The target is RnfABCDGE type electron transport complex subunit B.

Target sequence: MSTTADLADRLDALLPQTQCTRCGYPTCRAYAQAIASGAADIDRCPPGGEDGVGALAALLGRAAKPLNPDYGFERPPLVAVIDEAICIGCTKCIRACPVDAIVGAAKRMHTIIAAECTGCELCLPPCPVDCISLQPTAAQPLPRTEVLARAAHARRRYEARKARLAEAGNRASRRTERDLRSAVPDDDASDADGAETASPEAAPSMDSPPVTNKAEASTAAVPITRSAVLEAIARGRARKMTQEPD

Starting binder sequence: DNIDDIFRWLKELADEYDDEEFDFLIDQFQSLYEYLKDRSSDAWDDDEKEYLQKYIKEMKEHLIEMAKEYGDDDAAAQVNEIYKAMIELIER

Modelled complex:
Amino acid sequence: MSTTADLADRLDALLPQTQCTRCGYPTCRAYAQAIASGAADIDRCPPGGEDGVGALAALLGRAAKPLNPDYGFERPPLVAVIDEAICIGCTKCIRACPVDAIVGAAKRMHTIIAAECTGCELCLPPCPVDCISLQPTAAQPLPRTEVLARAAHARRRYEARKARLAEAGNRASRRTERDLRSAVPDDDASDADGAETASPEAAPSMDSPPVTNKAEASTAAVPITRSAVLEAIARGRARKMTQEPD
Amino acid sequence: DNIDDIFRWLKELADEYDDEEFDFLIDQFQSLYEYLKDRSSDAWDDDEKEYLQKYIKEMKEHLIEMAKEYGDDDAAAQVNEIYKAMIELIER
Repeated sequence: MSTTADLADRLDALLPQTQCTRCGYPTCRAYAQAIASGAADIDRCPPGGEDGVGALAALLGRAAKPLNPDYGFERPPLVAVIDEAICIGCTKCIRACPVDAIVGAAKRMHTIIAAECTGCELCLPPCPVDCISLQPTAAQPLPRTEVLARAAHARRRYEARKARLAEAGNRASRRTERDLRSAVPDDDASDADGAETASPEAAPSMDSPPVTNKAEASTAAVPITRSAVLEAIARGRARKMTQEPD
Repeated sequence: DNIDDIFRWLKELADEYDDEEFDFLIDQFQSLYEYLKDRSSDAWDDDEKEYLQKYIKEMKEHLIEMAKEYGDDDAAAQVNEIYKAMIELIER
């Protein structure tokens, strides 16, 4: 009756959409596809918890089984918090966030919008100064209905981000083709070796910012800021140099 | 809407400049605009609004600075139109 693609869609709808890769797959959709094809078991998604395994089992008409501890444990919800006093503005966390929860720009402080953060932790390894920590936002794992409500929102953000990145890649490819066509008839560009190294897999990311000697390097140091996550509870005296208590 | 048209135009401009940093910042500004549109103004308390407005202003100033380095006053004006729309979404 249902196709394997239809089954994968239904399984994906039961996943928390954190895109955290804890299951060993690069996306929640990829894990759902693996379940639908029989390549993966239903017990590999810690963010979905024991209730999530039960929902997957019910959809497949199978007995529930415990969450597999090799892939992690069910935990209370977490939010990432950037210590803005330490952040150097390298953008690696922004590029790693699958749901665009991180606000900032190159060479400027970054902060996390708590309401958007899924707690996936993908932003932690790329941070070269280890300024990102995790904070629980509740004492217990979220009820399943809330997990699914958050998943629906996170999936919209993930899909929107994915579409913007694909569009950016398409523009970069068209630009490279124009440059190669121009360079062939223009002999005055004898200094230029051509940029045929701009391959599609080397997406035009911000991993090497082309910013010249702009004044932002001479702006005030990154002394004072607050995470948007903590605004409701941390209105303290942090508006100035948070790092020096004197 | 009109703001979506401005983002489209700015992205094509980033392609013309061949400037990956400008493109990245436009993309981040657009992502934040989409976030603001998706929420009602009562989603944020006063402290959160102040924090969002701070980051929106910093991103706007950076984009305008980059546009002015190219001598593009029209791009700078359009960035400011996006900024006004984002503040309006926060304060509505």

All structures and binding effects here are inferred by computation, not measured.

## Mutant 1

How does the starting binder fare with Lys11Gln + Tyr55Ala?

The mutant is inferior by the score, so the start remains the working design. Tyr55 hydrogen-bonds to target Glu84 and rests against Val103, Met109 and Thr111, whereas alanine only grazes Val103. That loss probably outweighs any relief from removing Lys11's positive charge beside target Arg171.

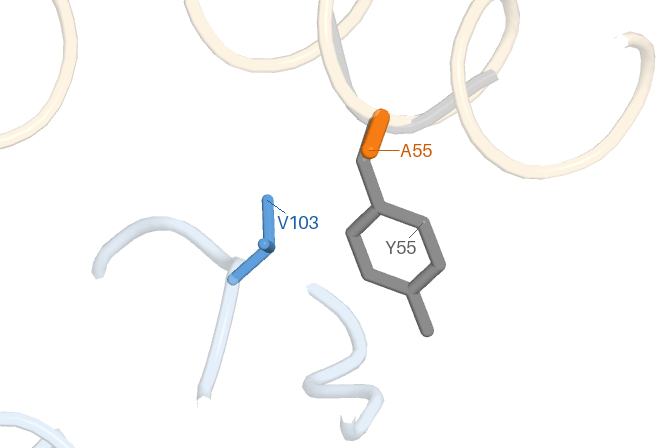
Tyr55Ala near target Val103, with the old side chain gray, the new one orange and the target blue. Throughout, dashed lines are the polar contacts of just the one model drawn; the text counts only contacts that most of the models share.

## Mutant 2

What comes of Asp19Met + Glu34Tyr?

By the score, it is inferior. Binder Glu34 gives up a salt bridge to target Arg164, and tyrosine finds no lasting partner. Position 19 has none before or after, making the lost bridge a plausible cause.

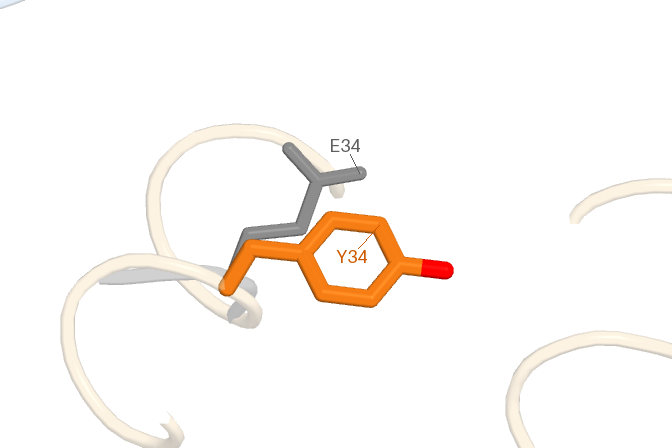
Glu34Tyr, with no target residue near enough to draw.

## Mutant 3

How does Glu20Lys + Phe22Leu compare?

This pair is inferior by the score. Neither position holds a steady target contact before or after, so the contacts do not explain the result.

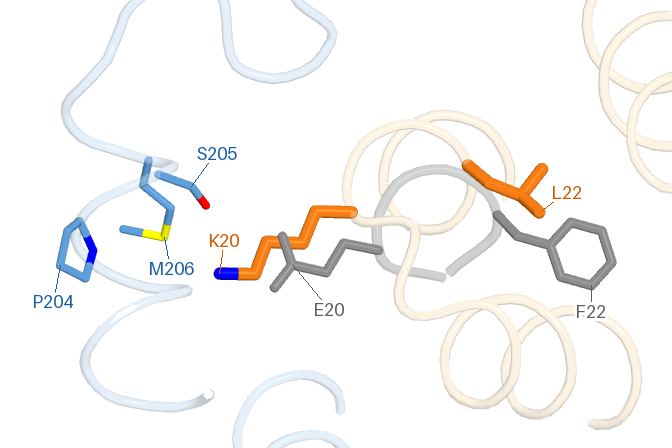
Glu20Lys + Phe22Leu with target Pro204, Ser205 and Met206.

## Mutant 4

What does Leu32Ala + Glu34Thr do?

The mutant is far inferior by the score and cannot be placed reliably on the target. In the working design, Leu32 leans on target Val103 and Glu34 pairs with target Arg164. Shrinking one and neutralizing the other likely removes two supports from the binder's second helix.

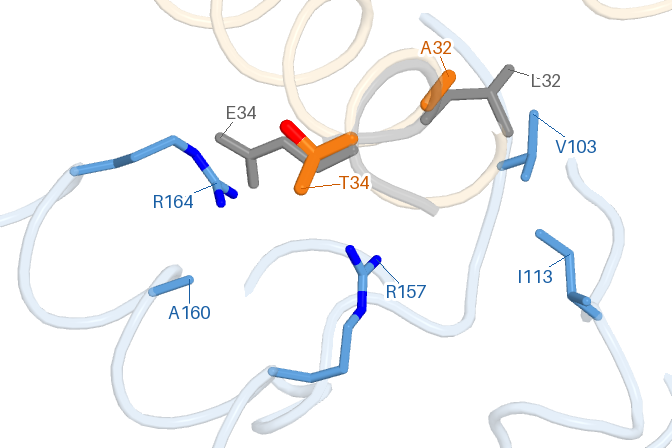
Leu32Ala + Glu34Thr overlaid on the earlier pose, with target Val103, Ile113 and Arg164.

## Mutant 5

Where does Asp27Tyr + Lys54Val land?

It is far inferior by the score, with no dependable binding pose. Tyrosine cannot reproduce Asp27's salt bridge to target Arg164, while Lys54 only brushes target Glu84 and Met109. Position 27 is the likelier cause, though it is not isolated.

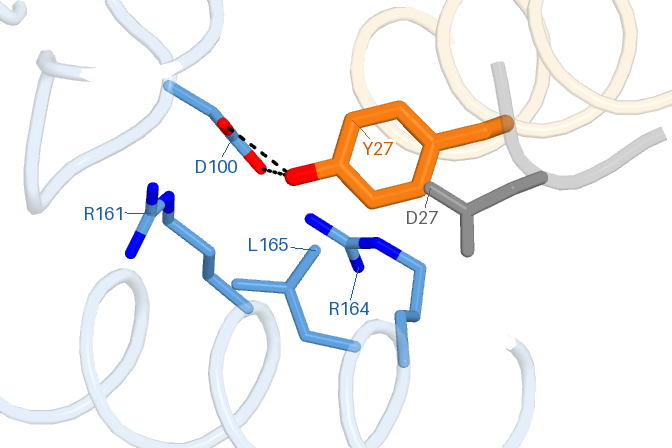
Asp27Tyr with target Asp100, Arg161, Arg164 and Leu165.

## Mutant 6

What follows from Phe22Met + Asp23Gln?

The result is inferior by the score. Position 22 still has no steady partner, but neutral Gln23 loses the salt bridge to target Arg171. Binder Asp15 switches to that arginine from Arg178, and binder Asp18 releases target Arg175, suggesting a weakened network of charge pairs.

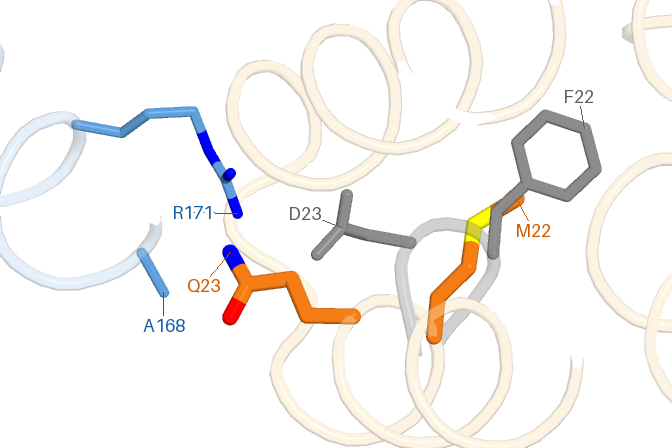
Phe22Met + Asp23Gln with target Ala168 and Arg171.

## Mutant 7

How does Glu20Arg + Met66Glu + Glu69Asp turn out?

It proves inferior by the score. None of the old side chains steadily touches the target, and Glu66 and Asp69 merely skim target Lys240 and Arg239. The binder shifts, gaining some salt bridges and losing another, which leaves no clear explanation.

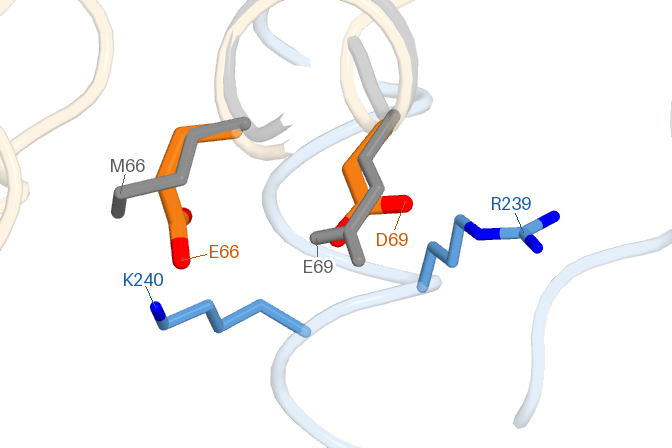
Met66Glu + Glu69Asp with target Arg239 and Lys240.

## Mutant 8

What is the effect of Gln28Asn + Tyr51Arg?

The mutant is far superior by the score and becomes the working design. Gln28 simply rests on target Ile94. The shorter asparagine keeps that contact, adds Val103 and hydrogen-bonds to the target backbone at Ile102 and Gly104, its amide apparently well placed for this loop.

Arg51 replaces tyrosine's hydrogen bond to target Glu84 with a salt bridge and also hydrogen-bonds to Thr111. Either swap, or both, could account for the gain.

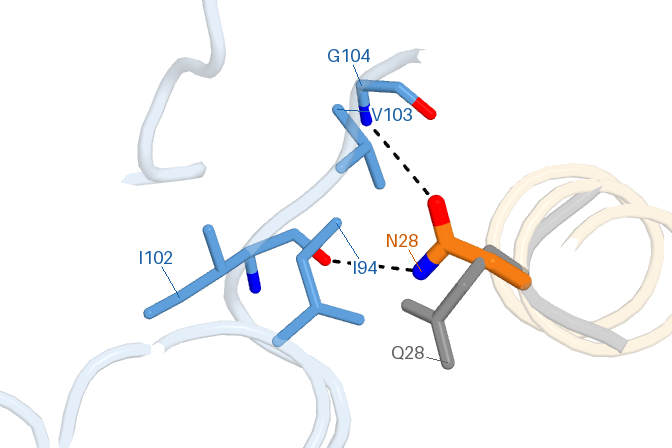
Gln28Asn with target Ile94, Ile102, Val103 and Gly104.

## Mutant 9

How does Arg51His + Tyr55Glu + Tyr70Phe fare?

It is about level by the score and is not kept. His51 and Glu55 both lose target Glu84 but retain Thr111, while position 70 stays out of steady contact. The bonds to Glu84 therefore seem dispensable here.

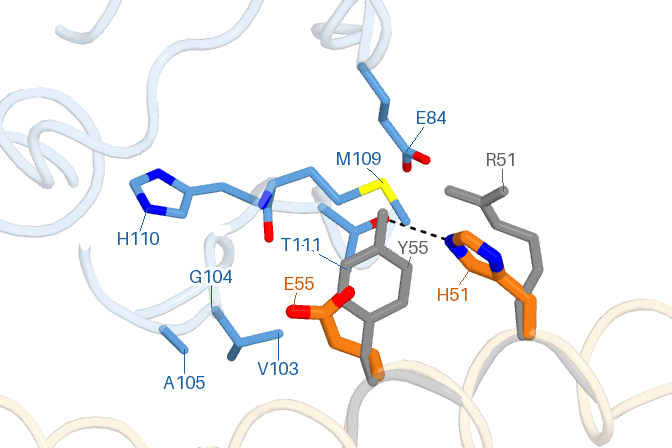
Arg51His + Tyr55Glu with target Glu84, Met109, His110 and Thr111.

## Mutant 10

What happens with Lys11Arg + Phe24Glu + Glu58Thr?

By the score, this is far inferior. Phe24 lies across target Thr91, Ile94 and Arg95, whereas glutamate offers only a salt bridge to Arg95. Binder Asn28 also loses much of its hold. Arg11 remains beside target Arg171 and Thr58 meets target Arg108, so lost hydrophobic packing at 24 is the leading suspect.

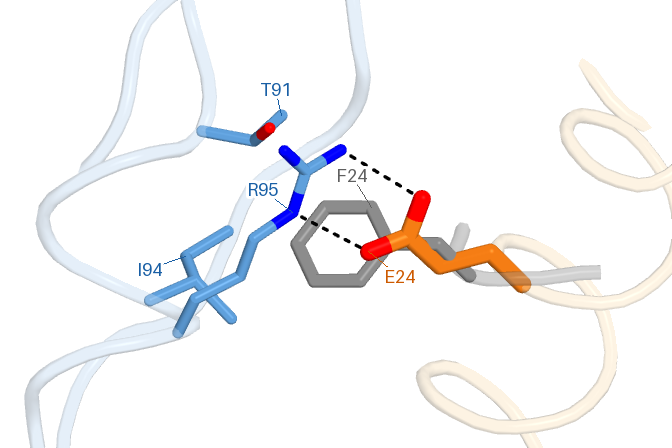
Phe24Glu with target Thr91, Ile94 and Arg95.

## Mutant 11

Where does Asn2Phe + Glu61Met leave the binder?

It is roughly tied by the score, and the working design stands. Position 2 gains a nonpolar contact with target Ile233, while position 61 loses its salt bridge to target Arg108. The two effects may cancel.

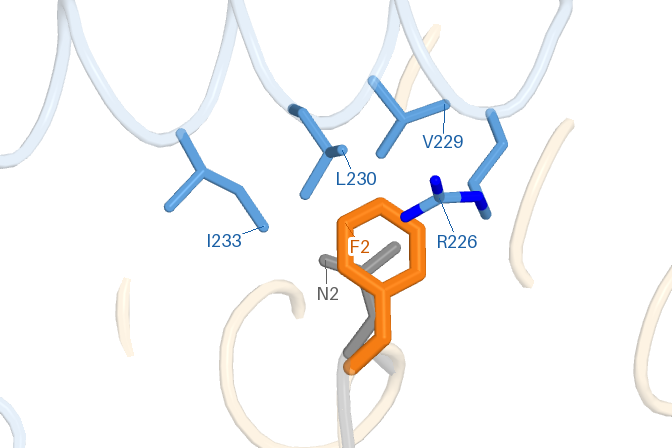
Asn2Phe with target Arg226, Val229, Leu230 and Ile233.

## Mutant 12

What does Gln78Asp + Glu81Tyr bring?

The mutant is about equal by the score and is set aside. Neither original residue has a steady target partner, nor does Tyr81. Asp78 gains a salt bridge to target Arg237, which seems to add little.

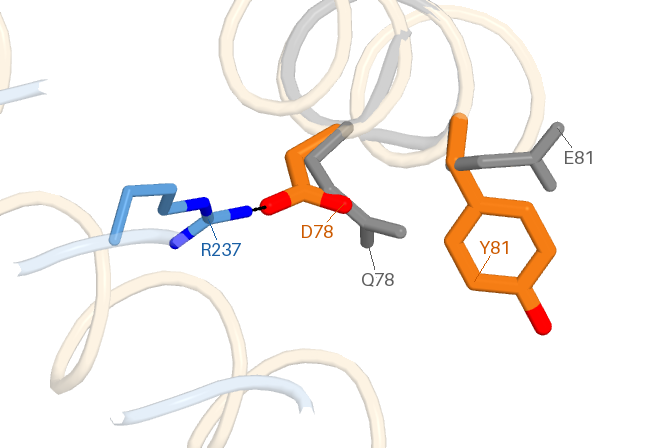
Gln78Asp + Glu81Tyr with target Arg237.

## Mutant 13

How does Phe24Leu + Lys54Tyr compare?

It is superior by the score, and both swaps carry forward. Leu24 loses target Ile94 but keeps a nonpolar side chain against Thr91 and Arg95. Tyr54 trades lysine's salt bridge with target Glu84 for packing against Met109, whose flexible, hydrophobic side chain may suit an aromatic ring. Their separate contributions are unknown.

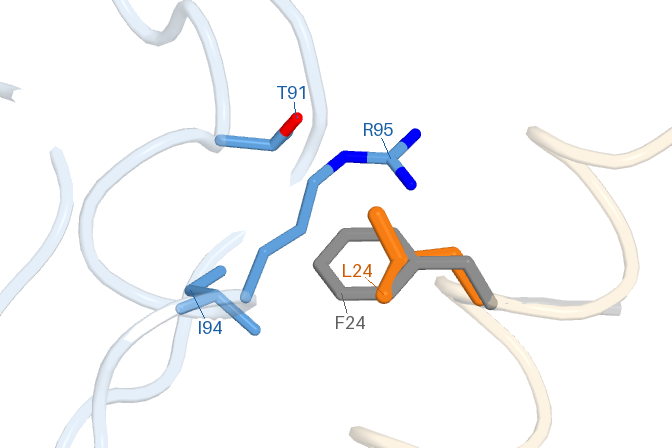
Phe24Leu with target Thr91, Ile94 and Arg95.

## Mutant 14

What comes of Lys11Leu + Asp18Glu + His62Ile?

The trio is about even by the score and is not adopted. Leu11 still touches target Arg171, now without charge repulsion. Glu18 preserves the bridge to target Arg175 but approaches negative Asp179. Ile62 keeps target Ala105 and exchanges Ala106 for Arg108. These modest trades appear to balance.

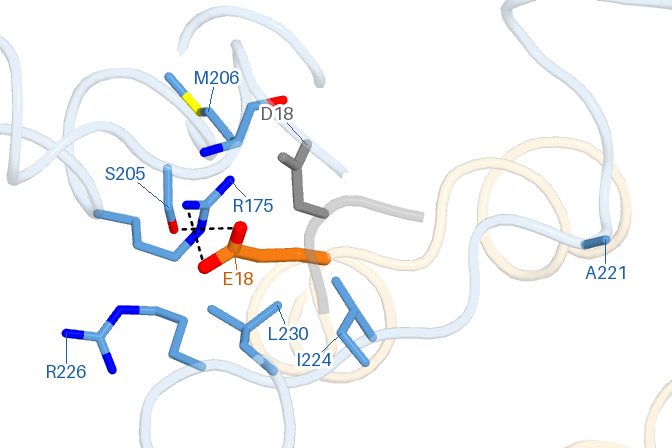
Asp18Glu with target residues including Arg175, Met206 and Arg226.

## Mutant 15

What is the result of Asp15Asn + Tyr35Ser?

The mutant is far inferior by the score, and its placement on the target is uncertain. In the working design, Asp15 forms a salt bridge with target Arg175, and Tyr35 covers target Ile113 and Glu116. Removing the charge and the ring together may loosen two separate footholds.

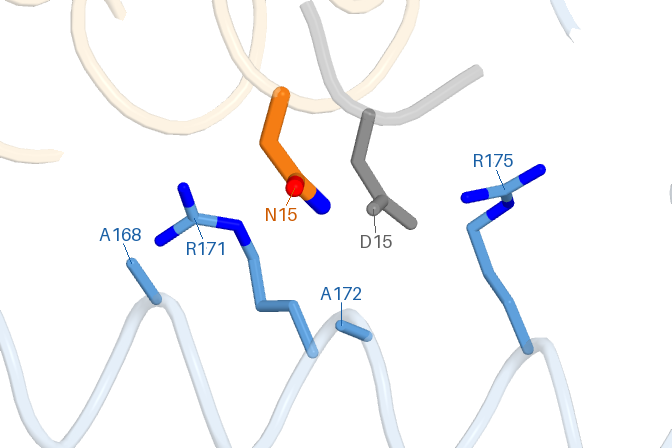
Asp15Asn overlaid on the earlier pose, with target Arg171, Ala172 and Arg175.

## Mutant 16

How does Tyr35Ser + Tyr55His + His62Ile turn out?

Superior by the score, it becomes the working design. Ser35 gives up target Ile113 but hydrogen-bonds to Glu116. His55 moves its hydrogen bond from target Glu84 to Thr111 and adds Val103 to its packing partners. Ile62 only grazes the target, where histidine rested on Ala105 and Ala106.

Binder Arg39 also gains a hydrogen bond to the backbone of target Ala115. Smaller side chains at 35 and 55 may allow a closer fit, though no swap is isolated.

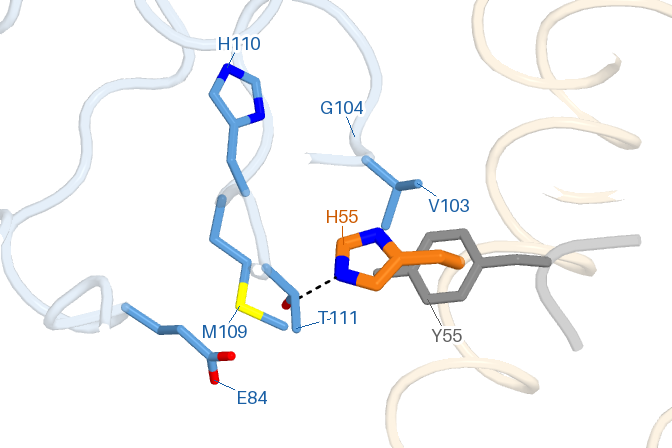
Tyr55His with target Glu84, Val103, Met109, His110 and Thr111.

## Mutant 17

What does Asp15Asn + Ser31Gly do?

It is about level by the score and is not kept. Asn15 loses the salt bridge but still lies against target Arg171 and Arg175, with hydrogen bonds to both. Gly31 leaves target Asp100 yet keeps a backbone hydrogen bond with Arg157. Both swaps of mutant 15 are now present without its penalty, so their effect apparently depends on the rest of the binder.

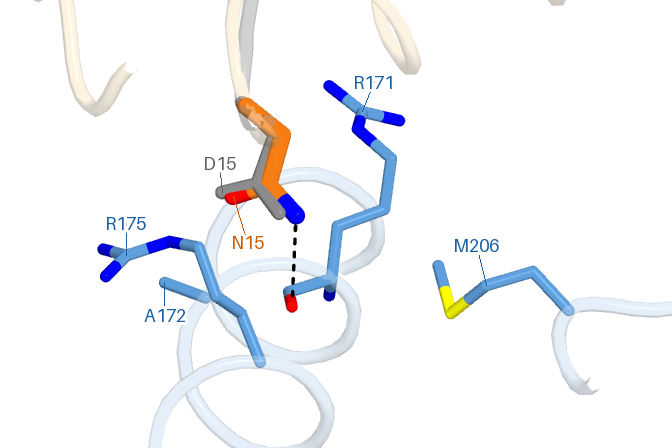
Asp15Asn with target Arg171, Ala172, Arg175 and Met206.

## Mutant 18

How does Asp27Gly + Asn28Tyr fare?

The pair is inferior by the score. Gly27 forfeits the salt bridge to target Arg164, and glycine also tends to destabilize helices. Tyr28 still meets target Ile94 but lacks asparagine's hydrogen bonds to the Ile102 and Gly104 backbone. Either loss could be responsible.

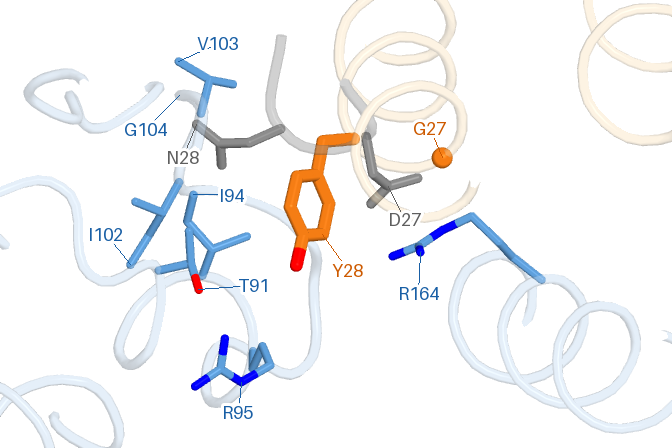
Asp27Gly + Asn28Tyr with target Ile94, Ile102, Gly104 and Arg164.

## What the target wants

The best design is mutant 16, far superior to the start by the score and with a confidently predicted interface. It carries Phe24Leu + Gln28Asn + Tyr35Ser + Tyr51Arg + Lys54Tyr + Tyr55His + His62Ile.

Final binder sequence: DNIDDIFRWLKELADEYDDEEFDLLIDNFQSLYESLKDRSSDAWDDDEKERLQYHIKEMKEILIEMAKEYGDDDAAAQVNEIYKAMIELIER

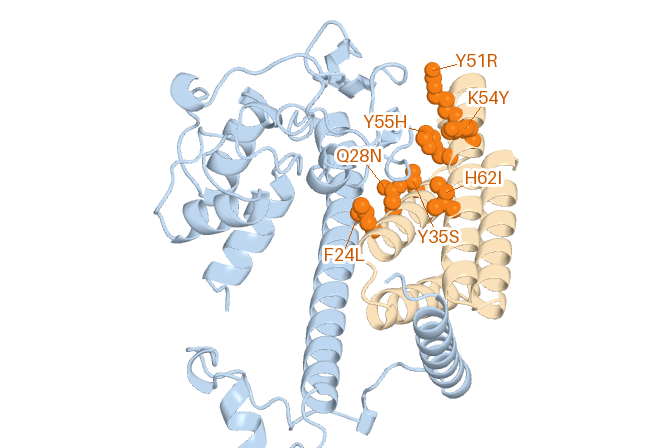
The final complex, with the target pale blue, the binder pale orange and side chains that differ from the start as orange spheres.

The predictions favor a close fit along the target loop from Ile102 to Thr111. That means a short amide at binder position 28 to bond with its backbone, leucine at 32 against Val103, and rings at 54 and 55 against Met109. They also favor a hydrophobic residue at 24 beside target Thr91. Binder Ser35 and Arg51 provide polar partners for target Glu116 and Glu84, although each arrives with other swaps, and the Glu84 bridge appears optional.

Facing the target's arginines, the predictions favor acidic binder residues: 27 and 34 for Arg164, 23 for Arg171, and 18 for Arg175, with 15 able to be neutral in some settings. They disfavor combinations that strip the acids at 23, 27 or 34, cut 32 or 55 to alanine, put glutamate at 24 or place a bulky ring at 28. Extra contacts around target Ile233 and Arg237 bring no clear predicted benefit.